Shaping a minibinder against a bacterial N-acetyltransferase

This site on a bacterial N-acetyltransferase poses a problem of mixed chemistry. Hydrophobic side chains on its strands and loops lie among charged groups and exposed backbone, so a binder has to cover greasy surface while leaving polar atoms a partner or access to water. All structures and binding outcomes here came from computation, and none was measured.

Target sequence: MPYPIHHQEEDSKGAFYVEKLGQRIAEMTYSRTNASMIIIDHTDVDESLRGEGVGRQLLDALVAWARSSGTKVLPLCPFAKAQFGKDASIRDVLV

Starting binder, 63 residues: SYPERQKLTRQIKPLIPRLDSDSREIKLDALEDLRILKDQMAETEEGEDVARLYEYQKKKVLQ

Predicted complex (target, then binder):
Amino acid sequence: MPYPIHHQEEDSKGAFYVEKLGQRIAEMTYSRTNASMIIIDHTDVDESLRGEGVGRQLLDALVAWARSSGTKVLPLCPFAKAQFGKDASIRDVLV
Amino acid sequence: SYPERQKLTRQIKPLIPRLDSDSREIKLDALEDLRILKDQMAETEEGEDVARLYEYQKKKVLQ
């Protein structure tokens, strides 16, 4: 992927995202429920990135972070939910 | 839809700290509230996620 993935969390809200010229052109957003659990509530990928697998790359970054931080994930977002549904290798962080 | 997921998120968030309480009474009360939410969501796409959350929390609370 040509863009680095950034991670930000503030006030119990967070995102993994990609920027271009100061604008988020792709993001996966979550709400934190406690120190060890988050809810993924939205995924949005700009049309210019279509076909590049950016949504999955955002999820992979989130999963890696969840593993290293001991965080469990409740994926309400349809994209993330579908990925967990078809890929057993990432279900270790699933609630 | 995203508005519905935001509403559900707002319903779940306050339950989790109560389920983490040192008080067994507070935990059980919150678990019952989560069970009611699970039943309310049973016919929705999100229903399986809420049910999985309920079983996860139930196991932790009742151990």

The binder met the site mainly through its first and third helices. Each mutant was made from, and compared with, the best design so far, called the reference.

1. The swap T9V changed a first-helix threonine that rested against target Ile39. The modelled interaction got stronger, and this mutant became the reference. Valine kept the same partner. It resembles threonine in shape but has a methyl in place of the hydroxyl, which probably suited the hydrophobic neighbour better.

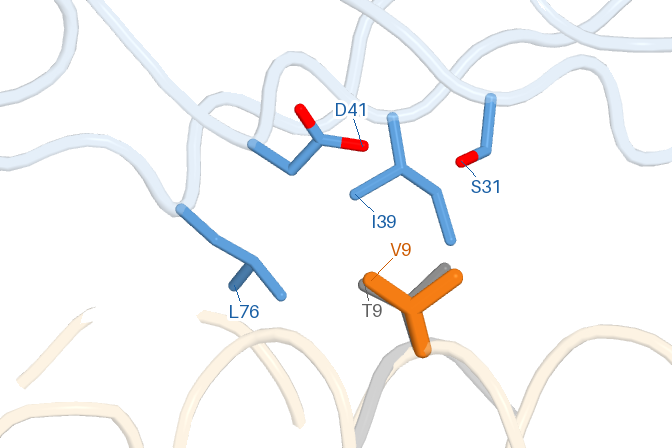
T9V beside target Ile39 and Leu76, with the old side chain gray, the new one orange and target residues blue. Throughout, dashed lines are the polar contacts of just the one model drawn; the text counts only contacts that most of the models share.

2. L8Y and K13N replaced a leucine lying against target Leu76 and a lysine that grazed target Ser12 and Ser31 through Thr33. The calculation strongly disfavored the pair. Tyrosine only brushed Leu76, and asparagine made faint contacts. The ring may have fitted poorly where leucine had sat, although the two swaps were not separated.

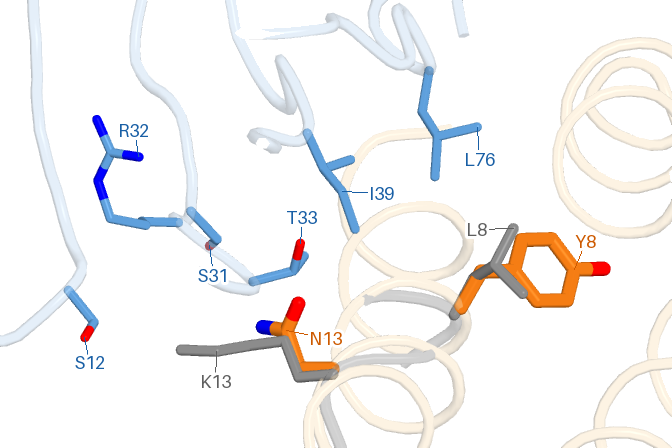
L8Y and K13N with target Ser31, Thr33, Ile39 and Leu76.

3. V9A shortened the valine that touched target Ile39. This mutant was predicted to bind far worse, so valine stayed. Alanine still reached Ile39, but without a branched side chain it presumably filled the space less completely.

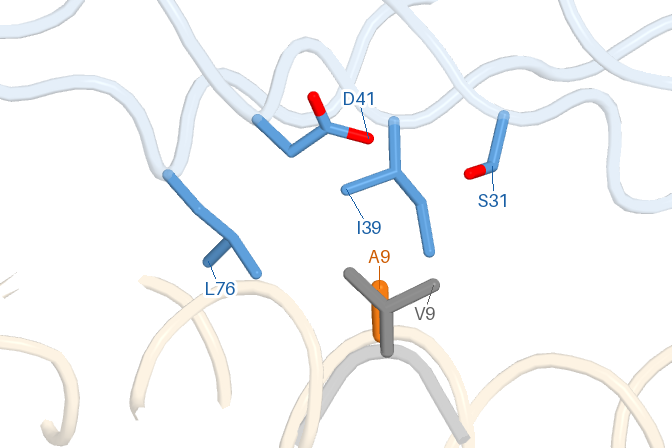
V9A among target Ser31, Ile39, Asp41 and Leu76.

4. Q6M altered a glutamine at the fringe of target Asp41, while R52M removed a third-helix arginine that touched target Val95 and hydrogen-bonded to its backbone. The modelled interface improved, and both swaps were carried forward. Binder Met6 settled against Asp41, and Met52 lay across target Leu94 and Val95. Added nonpolar packing plausibly outweighed the lost hydrogen bond, though neither swap could be credited alone.

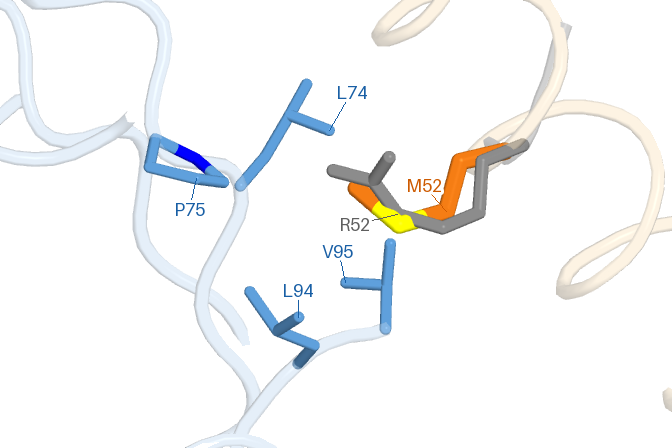
R52M near target Leu74, Pro75, Leu94 and Val95.

5. Y2S removed a ring that leaned on target His42, and M52R put arginine back in place of the methionine on target Leu94 and Val95. The modelled interaction got weaker, and neither swap was kept. Serine found no lasting partner, and binder Arg5 lost its hydrogen bond to His42. Binder Arg52 regained the Val95 backbone bond but gave up Leu94. Either site could have caused the decline.

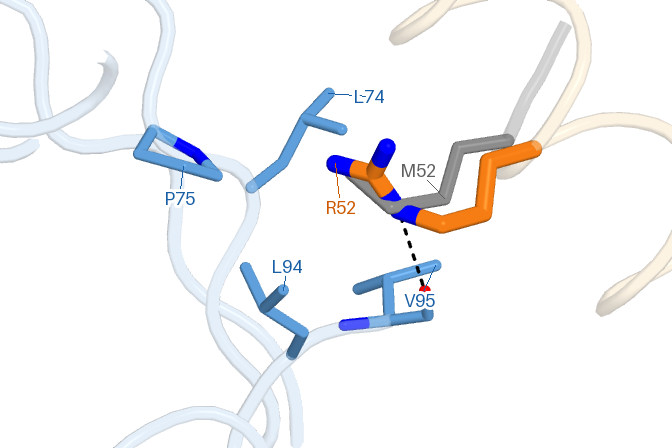
M52R with target Leu74, Leu94 and Val95.

6. E46Y and D49S replaced two third-helix acids. Binder Glu46 had only skimmed target Lys81, whereas Asp49 had formed a salt bridge with it and touched target Leu74 and Leu76. The calculation favored this mutant, making it the new reference. Binder Ser49 hydrogen-bonded to the backbone of target Pro75, Tyr46 lightly met Leu76, and binder Glu48 came against Lys81. A small neutral residue may have suited this partly hydrophobic patch better than a carboxylate, but the gain belonged to the pair.

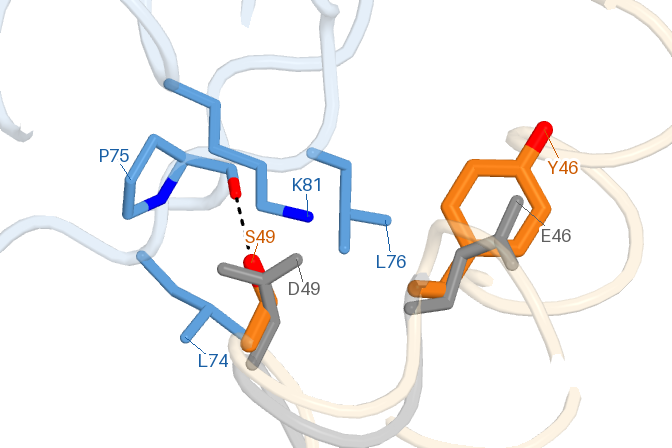
E46Y and D49S alongside target Leu74, Pro75, Leu76 and Lys81.

7. L53Y enlarged a third-helix leucine seated against target Met37 and Leu74. The modelled interface deteriorated, and leucine was retained. Tyrosine had the same partners, so the contacts did not explain the loss; its bulk or hydroxyl may have been hard to accommodate.

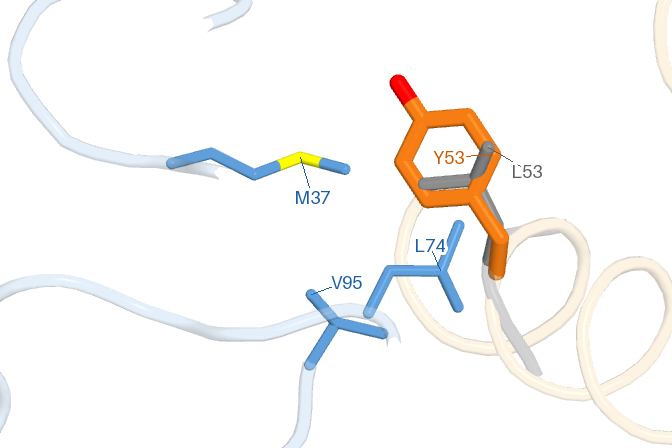
L53Y with target Met37, Leu74 and Val95.

8. R5I replaced an arginine that hydrogen-bonded to target His42 and the Asp41 backbone while lying along target Leu76, Cys77 and Pro78. E48M removed a salt bridge to target Lys81. Predicted binding was about the same, and the reference stood. Isoleucine touched Asp41, Leu76 and Cys77, binder Tyr2 gained contact with Asp41, and methionine had no stable partner. Nonpolar packing may have made up for the missing polar bonds.

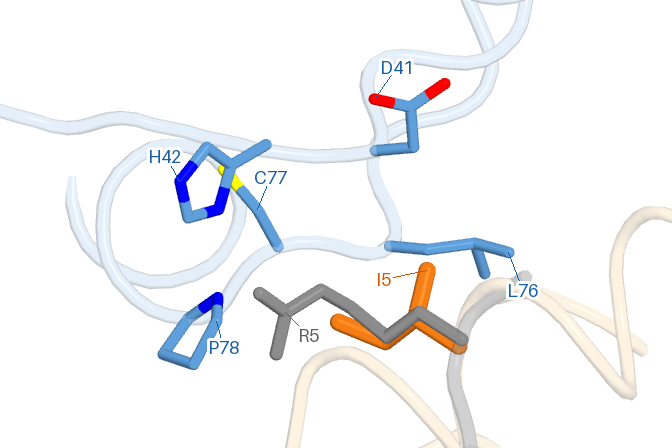
R5I among target Asp41, His42, Leu76, Cys77 and Pro78.

9. K13Q and I16T changed a lysine loosely adjoining target Ser12, Arg32 and Thr33, and an isoleucine resting on target Thr33 and Asn34. The calculation showed no clear preference, so neither was adopted. Glutamine hydrogen-bonded to the Arg32 backbone and threonine to that of Thr33. Such bonds may merely have replaced ones made with water.

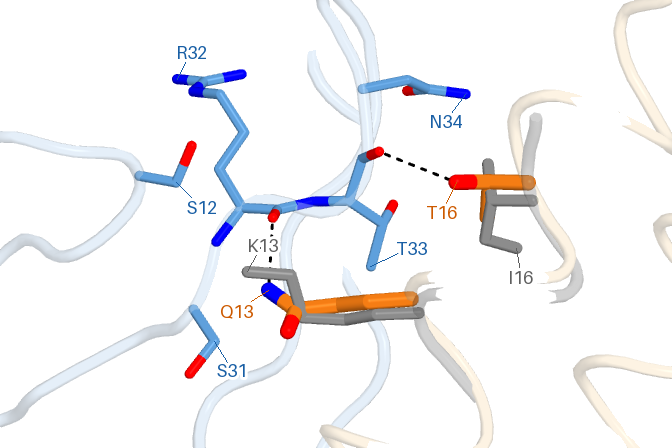
K13Q and I16T near target Ser12, Arg32, Thr33 and Asn34.

10. R5H exchanged the arginine spanning target Asp41, His42 and Leu76 through Pro78, and M52A trimmed the methionine covering target Leu94 and Val95. The modelled interaction became much weaker, and both were dropped. Histidine kept most of arginine's contacts but not the His42 bond, while alanine scarcely reached Val95. The binder also lost the Glu48 salt bridge and Ser49's bond to the target backbone, suggesting that the third helix had shifted.

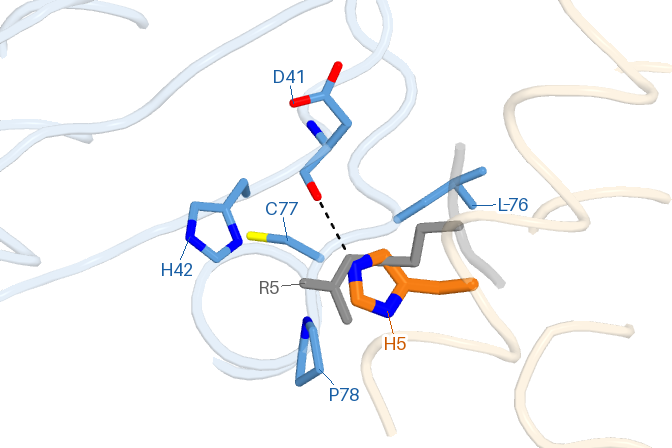
R5H with target Asp41, His42, Leu76 and Pro78.

11. R5K altered the same arginine, and I16E put an acid where isoleucine had met target Thr33 and Asn34. Predicted binding was far worse, leaving the reference in place. Lysine held target Asp41 and Leu76 but lost His42, Cys77 and Pro78. Glutamate hydrogen-bonded to Asn34, while binder Asp20 ceased to. Reduced coverage by lysine or competition between the acids could have been responsible.

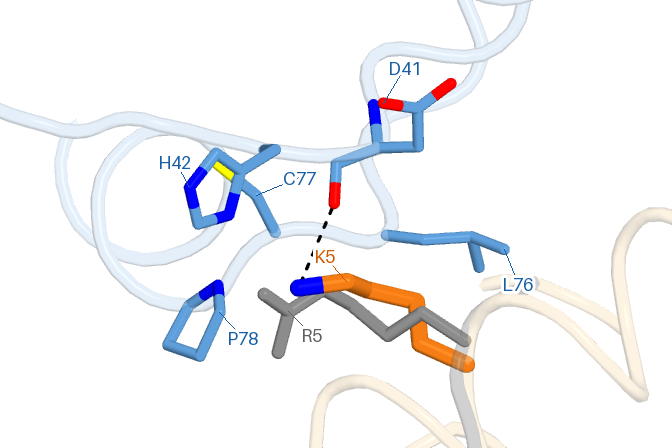
R5K beside target Asp41, His42, Leu76 and Cys77.

12. E45I and E48V replaced two glutamates that engaged target Lys81, the first through its backbone in a binder loop and the second through a salt bridge. The modelled interface was about as good as before, and the swaps were not kept. The backbone bond survived, while valine made no persistent contact. The salt bridge thus appeared dispensable.

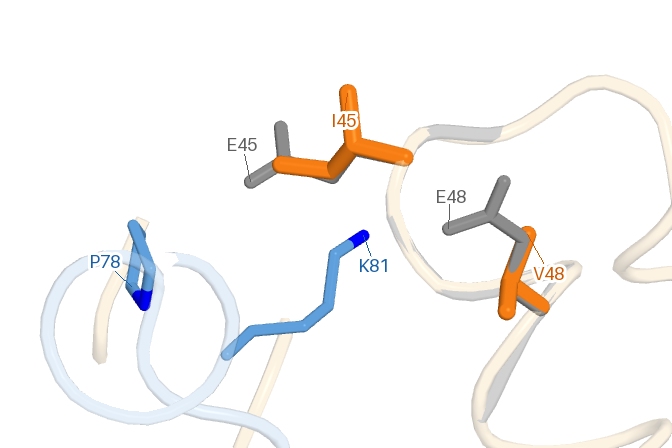
E45I and E48V near target Pro78 and Lys81.

13. L8I reshaped the leucine on target Leu76, and E45D shortened the loop residue whose backbone bonded to target Lys81. Predicted binding hardly moved, and the reference remained. Both contacts persisted, while binder Tyr46 closed on Leu76 and Met52 on target Leu74. These conservative swaps probably preserved what each position supplied.

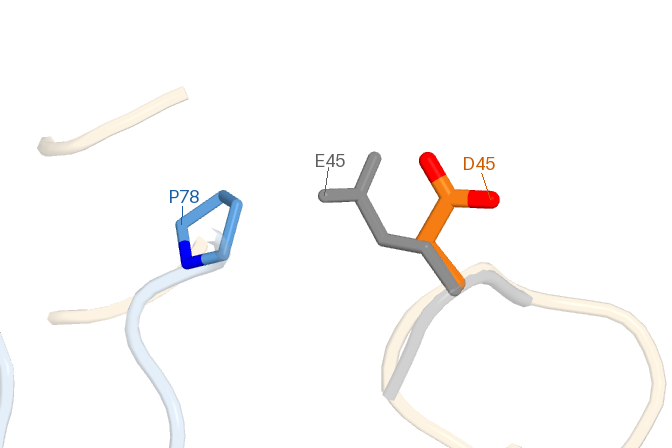
E45D with target Pro78.

14. L8I was then made alone, again at the contact with target Leu76. The calculation rated it level with the reference, which was retained. Isoleucine and binder Tyr46 both lay against Leu76, suggesting that either aliphatic shape served at position 8.

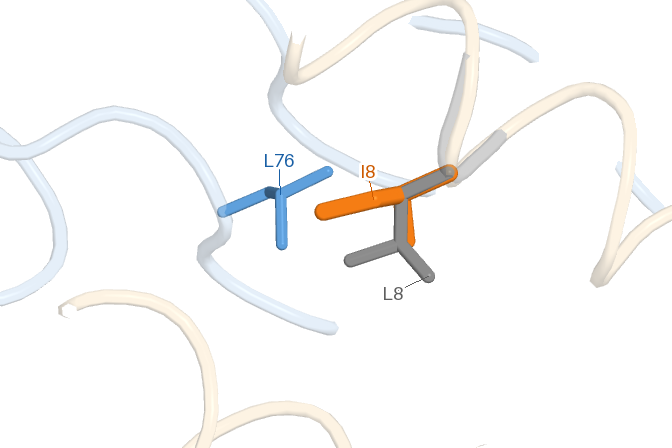
L8I beside target Leu76.

15. I16V shortened the isoleucine on target Thr33 and Asn34, and E48N neutralized the glutamate paired with target Lys81. The modelled interaction was essentially unchanged, and neither swap went forward. Valine kept both neighbours, while asparagine had no consistent partner. Once more, the charge at position 48 seemed to add little.

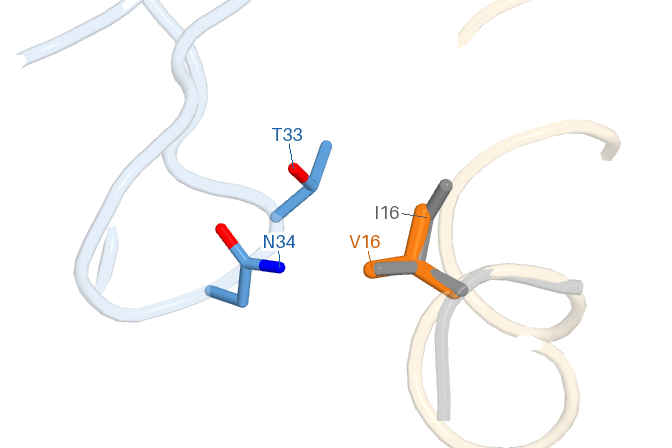
I16V alongside target Thr33 and Asn34.

16. M52Y placed a ring where methionine had covered target Leu94 and Val95. It was disfavored by the calculation and discarded. Tyrosine touched both residues and added a hydrogen bond to the Val95 backbone, but binder Glu48 lost its packing against target Lys81. The rigid ring may have fitted less comfortably than flexible methionine.

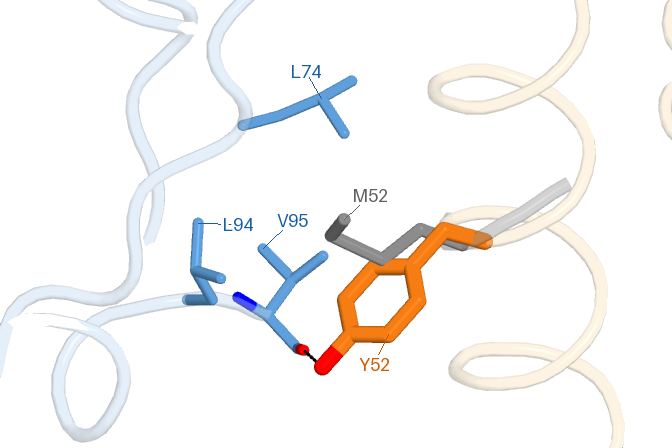
M52Y with target Leu74, Leu94 and Val95.

17. V9I extended the valine on target Ile39, while M52V shortened the methionine on target Leu94 and Val95. The mutant was predicted to bind about equally well and did not replace the reference. Isoleucine additionally reached target Ser31, Asp41 and Leu76, whereas binder Val52 only grazed Val95. A gain at one position may have offset a loss at the other.

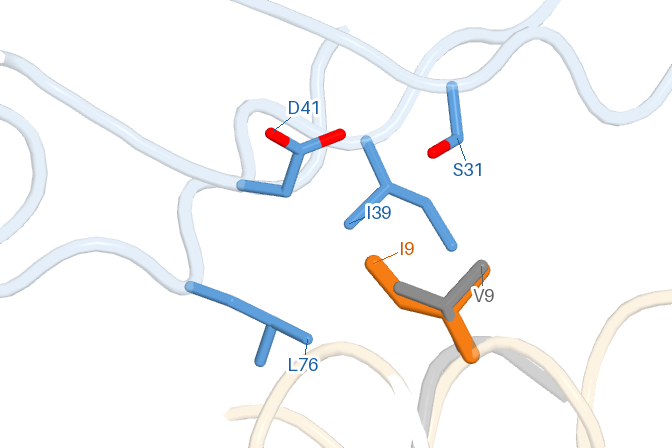
V9I among target Ser31, Ile39, Asp41 and Leu76.

18. R5L replaced the arginine bonded to target Asp41 and His42, and L53Y the leucine against target Met37 and Leu74. The modelled interface deteriorated sharply, and the pair was rejected. Binder Leu5 touched target Asp41, Leu76 and Cys77 without hydrogen bonds, and Tyr53 kept the old partners. Since L53Y alone had cost less, R5L probably added to the damage.

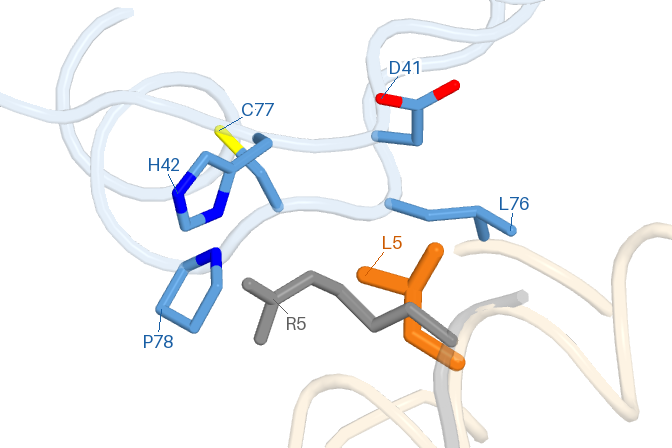
R5L near target Asp41, His42, Leu76 and Cys77.

19. R5Y and L53I changed the same arginine and leucine, on the target's Asp41 and Met37 patches respectively. The calculation heavily disfavored this mutant, and it was set aside. Binder Tyr5 touched only Asp41, Tyr2 lost target His42, and Ile53 retained leucine's partners. Lost coverage of target Leu76 through Pro78 was a plausible cause, though isoleucine's shape could also have mattered.

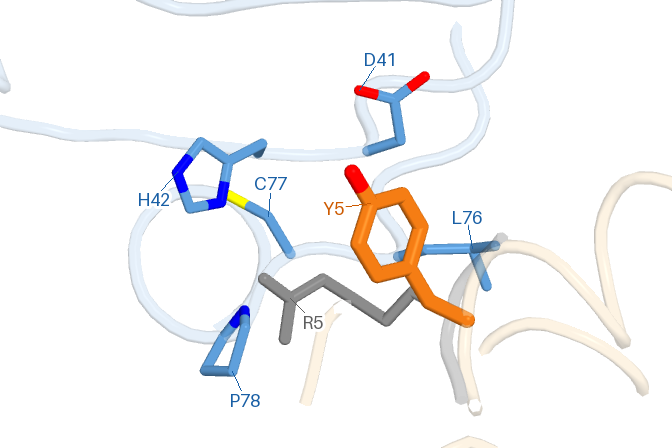
R5Y with target Asp41, His42, Leu76 and Pro78.

The best design overall was mutant 6, carrying Q6M, T9V, E46Y, D49S and R52M. It was predicted to bind far better than the starting binder, and its interface was modelled with confidence.

Final sequence: SYPERMKLVRQIKPLIPRLDSDSREIKLDALEDLRILKDQMAETEYGESVAMLYEYQKKKVLQ

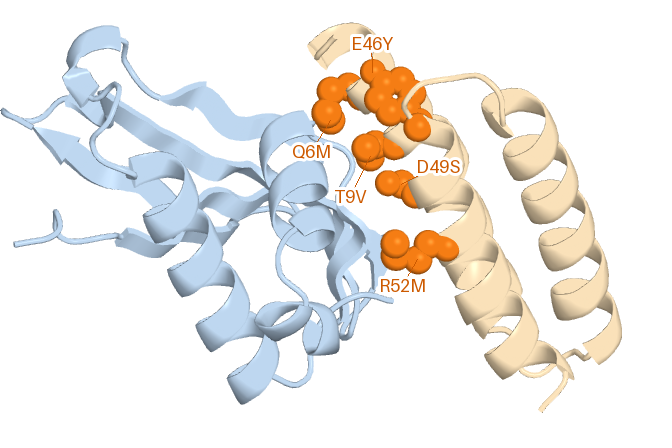
The whole final complex, with the target pale blue, the binder pale orange and side chains that differ from the start as orange spheres.

On the binder's first helix, the predictions favored a branched hydrophobic residue at position 9 against target Ile39, and accepted leucine or isoleucine at position 8 against target Leu76. Binder Arg5 linked target Asp41 and His42 to the stretch from Leu76 to Pro78, flanked by binder Tyr2 and Met6. Of its replacements only isoleucine appeared in a mutant that held level, though each came with a second swap.

On the third helix, the predictions favored Leu53 against target Met37 and Leu74, a flexible Met52 over target Leu94 and Val95, and, together with Tyr46, a small neutral Ser49 at the target's Pro75 backbone. Binder positions 45 and 48 tolerated varied side chains. The calculations argued against alanine at position 9 and tyrosine at 52 or 53, and less directly against rings at 5 and 8. Overall, they favored well-fitted nonpolar side chains, while an extra hydrogen bond or salt bridge gave no assurance of better predicted binding.